# Stepwise changes to a nanobody against a DUF977 family protein

The target is a DUF977 family protein from Gammaproteobacteria.

Target sequence: MSAVERREYVYAVIRITRHQGRLTTAEAMNKLGLSRATVQRYFSEAEATGEVVRHGRLGLFRDQRAVIDFDMKRFGVVP

Starting nanobody (VHH), numbered sequentially along the chain: QVQLQESGGGLVQPGGSLRLSCAASGYDYGILGMNWVRQAPGEGREWVSGIHWINGKTYYADSVKGRFTIARDNVKNTLYLLMDSLKSDDTAVYYCARGLYITDDVSEFVYWGQGTQVTVSS

Every structure and effect described here is computed, not measured.

## Step 1: Y101T

Y101T, in the binder's CDR3, is predicted to be deleterious relative to the starting design. The tyrosine lies against target I16 and K31, whereas the threonine variant cannot be placed reliably on the target. A short side chain probably fails to cover the surface that the ring occupies. The starting design remains the incumbent, the best design so far.

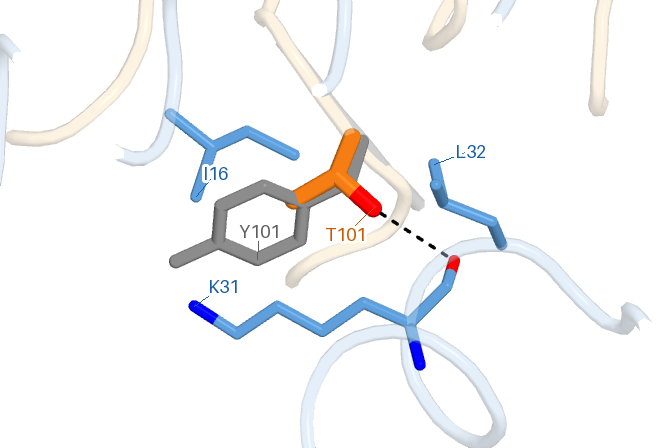
Y101T beside target I16, K31 and L32, with the old side chain in gray, the new one in orange and target residues in blue. These views use one predicted model apiece and draw its polar contacts as dashes; a bond that most other predictions lack is treated as absent in the text.

## Step 2: I54V

The CDR2 change I54V is expected to enhance affinity. Isoleucine contacts target E5 and Y9; valine keeps both and adds target E8, while binder I31 gains contact with target R15. Removing one carbon may let the loops settle closer to the target helix. This variant becomes the incumbent.

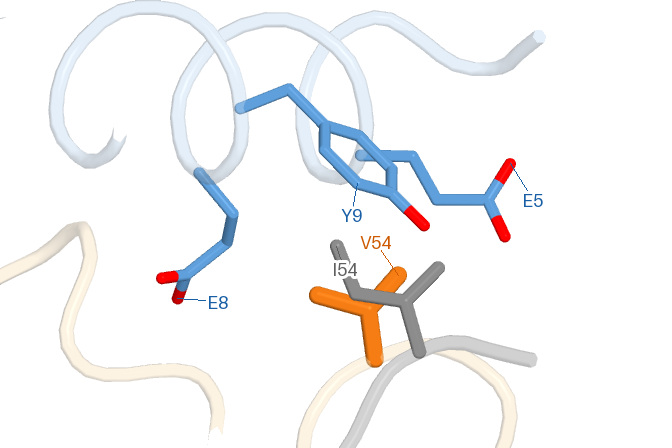
I54V with target E5, E8 and Y9.

## Step 3: H52L and Y101D

With H52L in CDR2 and Y101D in CDR3, predicted binding is much weaker. In the incumbent, H52 rests on target Y9, and Y101 contacts target I16 and K31, with a hydrogen bond to the latter. The variant has no dependable modelled arrangement, and this step alone cannot divide the loss between the changes. Neither is kept.

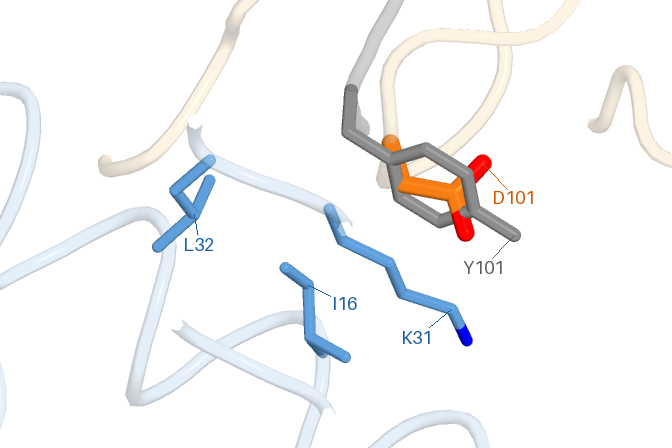
Y101D, overlaid on the earlier design's pose, with target I16, K31 and L32.

## Step 4: Y101W

Y101W is predicted to be neutral. Tryptophan preserves the packing against target I16 and K31 but gives up the hydrogen bond to K31. This suggests that a broad aromatic surface matters more here than the tyrosine hydroxyl. The incumbent retains Y101.

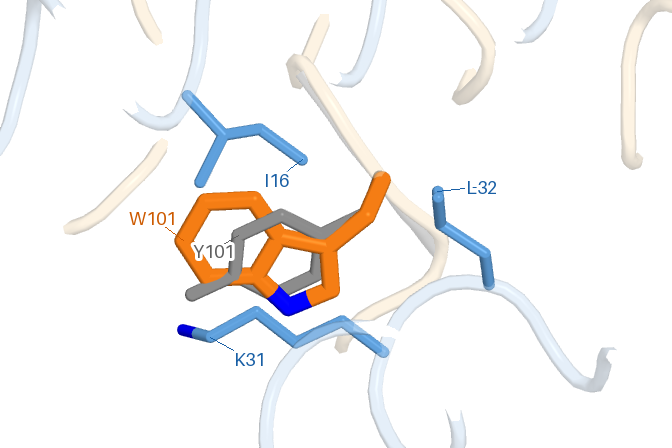
Y101W next to target I16, K31 and L32.

## Step 5: V110D

For V110D in CDR3, the predicted effect is negative. Valine and aspartate both only graze target H19, so the contacts do not explain the difference. One possibility is that a carboxylate at this edge loses some hydration without finding a partner in return. The change is dropped.

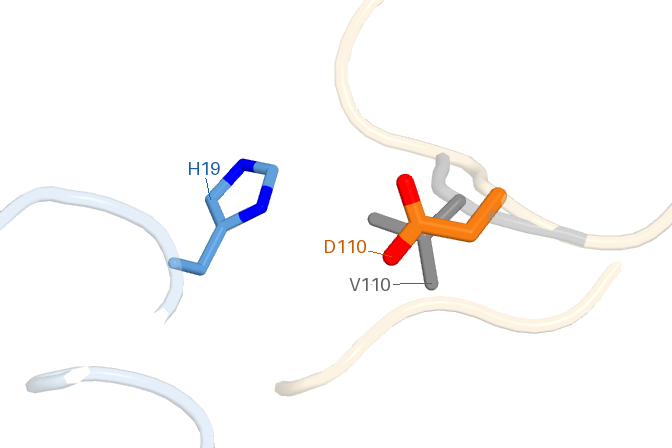
V110D and target H19.

## Step 6: H52Y

H52Y leaves predicted affinity about the same. The CDR2 side chain trades its contact with target Y9 for packing against target L32 and a hydrogen bond to the backbone of target K31. Binder N55 gains a hydrogen bond to target Y9, but binder Y29 loses its packing and hydrogen bond with target R7, and binder I31 loses its packing with target R15. The gains and losses appear to cancel, and H52 stays.

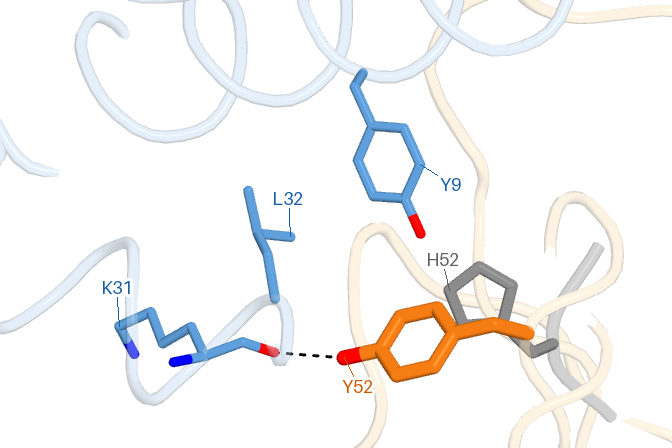
H52Y among target Y9, K31 and L32.

## Step 7: D28E and L100Q

Together, D28E in CDR1 and L100Q in CDR3 are expected to reduce affinity. Glutamate maintains the packing and salt bridge of D28 with target R15. Glutamine keeps the contacts of L100 with target R15 and I16 and adds a hydrogen bond to the R15 backbone, but loses target H19. Reduced nonpolar packing is a plausible cause, although neither change is isolated. Both are discarded.

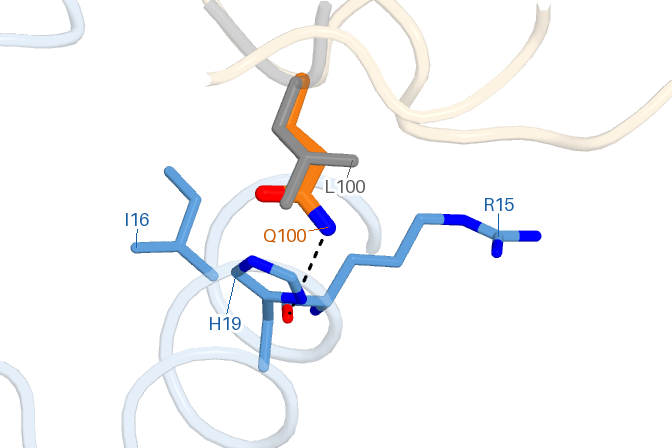
L100Q with target R15, I16 and H19.

## Step 8: Y29H

The CDR1 change Y29H has no appreciable predicted effect. Histidine loses the tyrosine's packing and hydrogen bond with target R7 and forms a hydrogen bond to target E8 instead. Packing against target E8 and Y11 persists, as does the backbone hydrogen bond to target R15, which may be why the smaller ring suffices. The incumbent is unchanged.

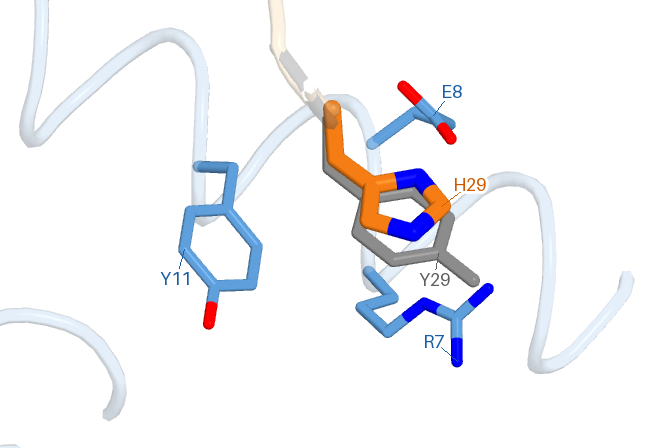
Y29H beside target R7, E8 and Y11.

## Step 9: Y101D

Carrying Y101D alone, the nanobody is predicted to bind far more weakly. The ring that covers target I16 and K31 is gone, and no reliable complex emerges. This change is therefore enough to produce a large loss like that in step 3. Although aspartate might pair with a lysine, this site seems to call for packing against the isoleucine and the lysine's hydrocarbon stem. Y101 is retained.

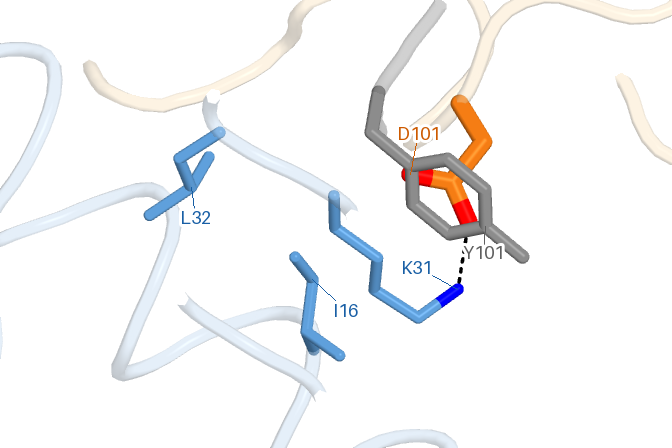
Y101D with target I16, K31 and L32.

## Step 10: L32M

L32M, in the binder's CDR1, is predicted to be deleterious. Methionine meets the same target residues as leucine, E8, Y9 and A12, but neighboring binder I31 no longer rests on target R15. The branched leucine may fit this patch better than a longer, more flexible chain, and it stays in place.

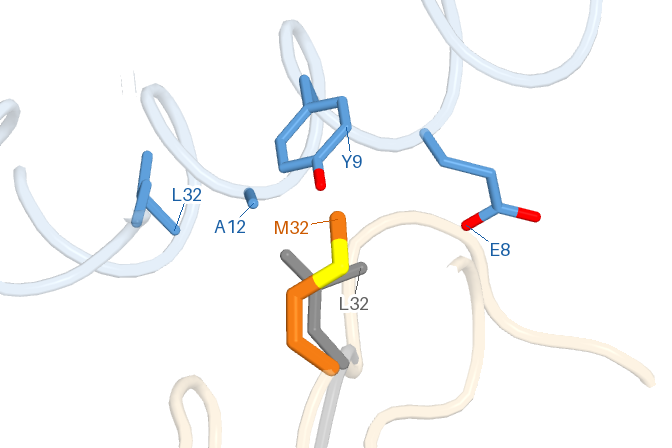
Binder L32M with target E8, Y9, A12 and L32.

## Step 11: H52I

Predicted binding is essentially unchanged by H52I. Isoleucine only brushes target Y9, against which histidine packs. In possible compensation, binder V54 gains contact with target V4 and binder N55 forms a hydrogen bond to target E5. As with H52Y, CDR2 appears able to redistribute its contacts at little cost. The change is not carried forward.

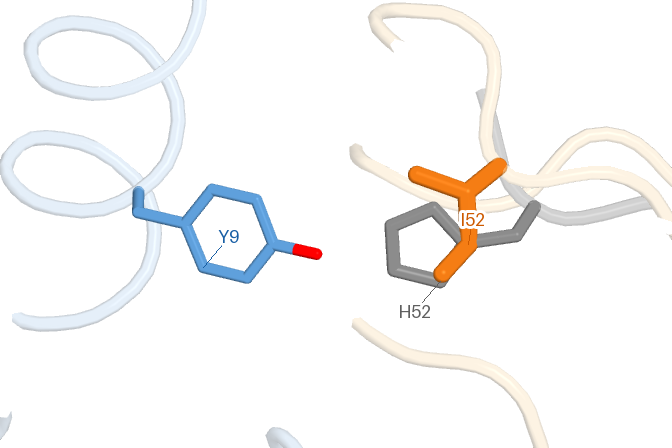
H52I and target Y9.

## Step 12: I102R and V110L

The CDR3 pair I102R and V110L is predicted to be beneficial. Leucine at position 110 packs against target H19, which valine scarcely reaches, while position 102 makes no persistent target contact as either residue. The longer nonpolar reach of L110 is the visible explanation, but a contribution from R102 cannot be excluded. Both changes enter the incumbent alongside V54.

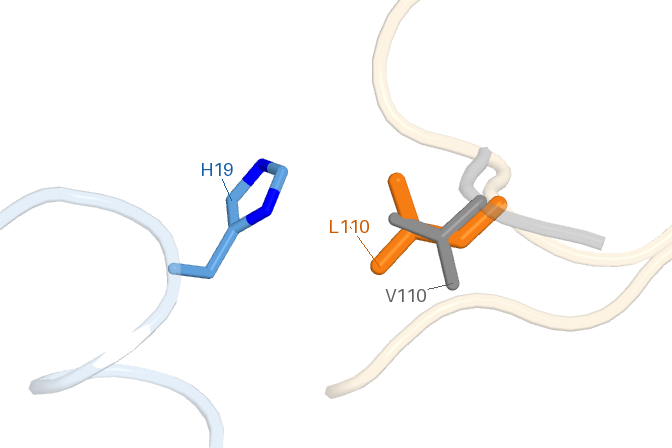
V110L next to target H19.

## Step 13: I31Y and V54F

Combining I31Y in CDR1 with V54F in CDR2 is expected to reduce affinity sharply. In the incumbent, I31 sits against target R15 and V54 against target E5, E8 and Y9; with both rings introduced, the binder's placement becomes uncertain. Crowding at either site or both could be responsible. The pair is rejected.

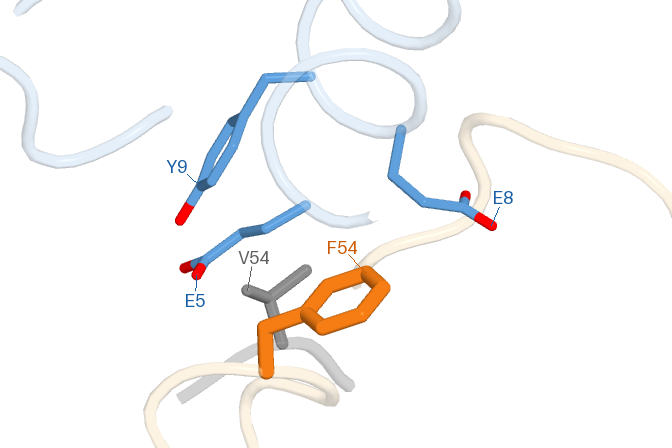
V54F with target E5, E8 and Y9.

## Step 14: I31V and L100F

The predicted effect of I31V with L100F is negative. Valine only skims target E8 and R15, losing the isoleucine's packing against R15, while phenylalanine keeps the leucine's contacts with target R15, I16 and H19. Hydrogen bonds gained from binder Y101 to target K31 and from binder Y111 to target R15 do not offset the loss. Looser packing at position 31 may be the cause, though the changes are not separated. Neither is adopted.

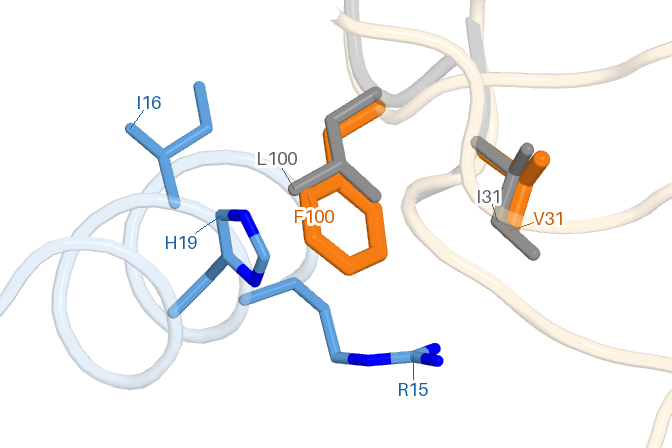
L100F and I31V with target R15, I16 and H19.

## Step 15: I31N

With I31N, predicted binding is far weaker. Asparagine makes only glancing contact with target E8 and R15, in place of the isoleucine's packing against R15. This single change shows that position 31 matters in its own right, probably because a nonpolar side chain of this size fits against the arginine's aliphatic portion and may also support CDR1. The incumbent keeps I31.

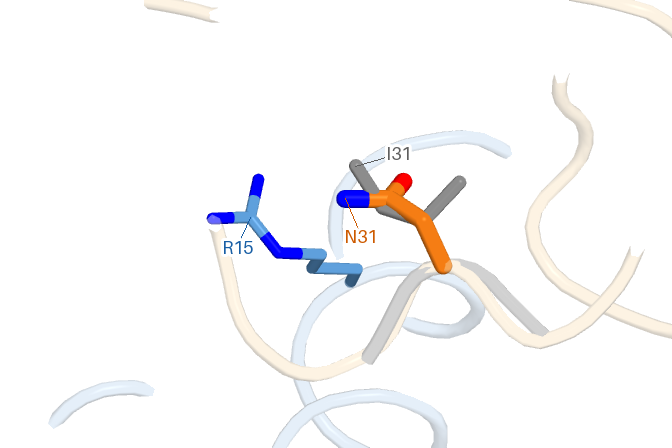
I31N beside target R15.

## Step 16: W53K

After the CDR2 change W53K, the nanobody is predicted to bind more tightly. W53 touches target E8 in the starting design but has no consistent contact in the incumbent. Lysine both lies against E8 and forms a salt bridge with it, so the gain likely comes from a flexible, positive side chain reaching the acidic group. This variant becomes the incumbent.

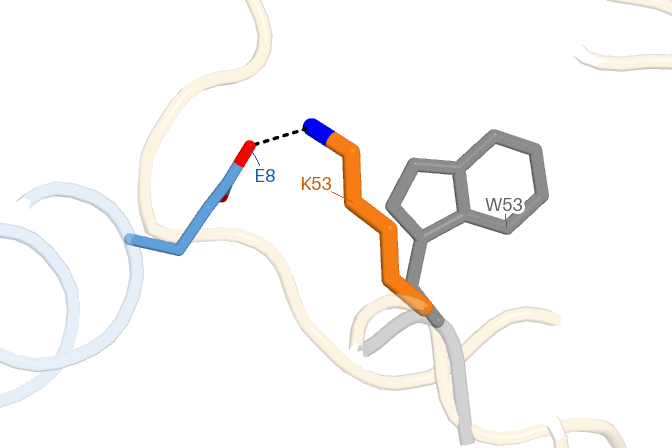
W53K and target E8.

## Step 17: Y111Q

Y111Q in CDR3 is expected to reduce affinity. Both residues make only marginal contact with target R15, and the variant even regains a hydrogen bond from binder Y27 to target E8 and a salt bridge from binder D28 to target R15. The contacts do not account for the result; the ring may help to hold CDR3 in shape. Y111 stays.

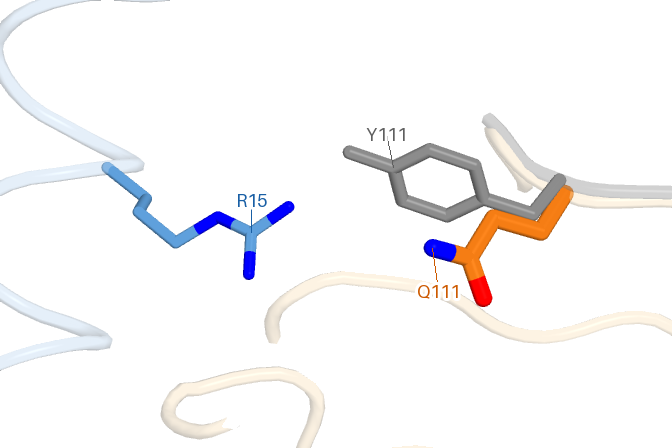
Y111Q next to target R15.

## Step 18: Y27F

Y27F in CDR1 is predicted to be neutral. The incumbent's tyrosine lightly touches target Y11 and R15, whereas phenylalanine packs against Y11 and gains a backbone hydrogen bond to R15. These closer contacts bring no clear predicted benefit, though the hydroxyl appears dispensable. The change is not kept.

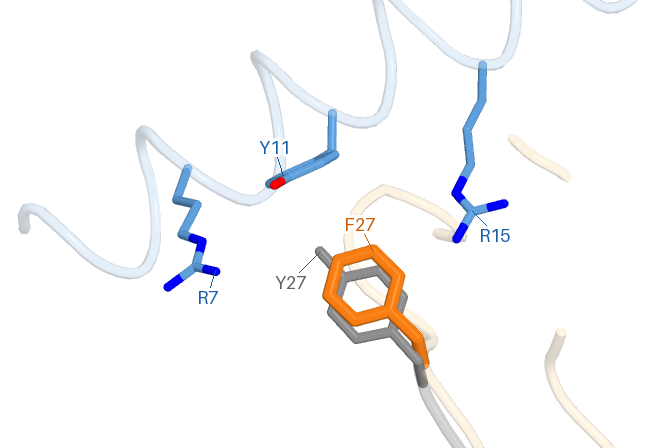
Y27F with target R7, Y11 and R15.

## The final design and what the target favors

The best design is the incumbent from step 16, which carries W53K, I54V, I102R and V110L. It is predicted to bind much more tightly than the starting design, and its interface is modelled with confidence.

Final sequence: QVQLQESGGGLVQPGGSLRLSCAASGYDYGILGMNWVRQAPGEGREWVSGIHKVNGKTYYADSVKGRFTIARDNVKNTLYLLMDSLKSDDTAVYYCARGLYRTDDVSEFLYWGQGTQVTVSS

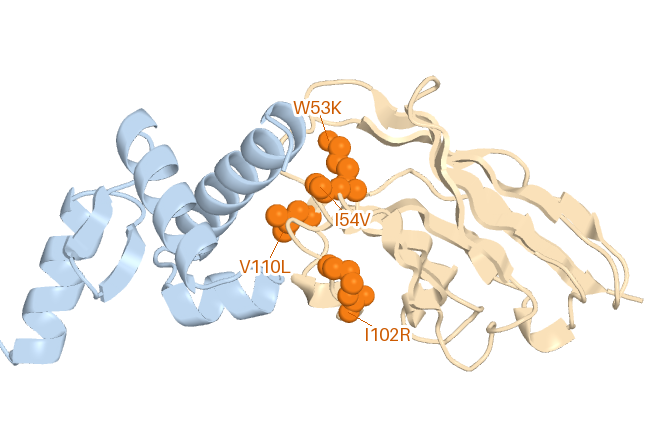
The whole final complex, with the target in pale blue, the binder in pale orange and the side chains that differ from the start as orange spheres.

The predictions favor closely fitted nonpolar side chains along this helical surface. In CDR3, that means an aromatic ring at position 101, tyrosine or tryptophan, against target I16 and K31, and leucine at position 100 across target R15, I16 and H19. Leucine at position 110 extends the packing to target H19, although the evidence for both leucines comes from paired changes. In CDR1, the preferred residues are isoleucine at position 31 against target R15 and leucine at position 32 against target E8, Y9 and A12. Binder Y29 and G30 add backbone hydrogen bonds to target R15 and E8, respectively.

Near target E5, E8 and Y9, the predictions favor a compact valine at binder position 54 and a lysine at position 53 to pair with E8. Binder positions 27, 29 and 52 tolerate the single changes tried.

The changes predicted to be worth avoiding are small polar or acidic residues at binder position 101, asparagine at 31, methionine at 32, aspartate at 110, glutamine at 111, and bulky rings at 31 and 54 together. Extra hydrogen bonds alone do not reliably improve predicted affinity, particularly when nonpolar packing is lost in exchange.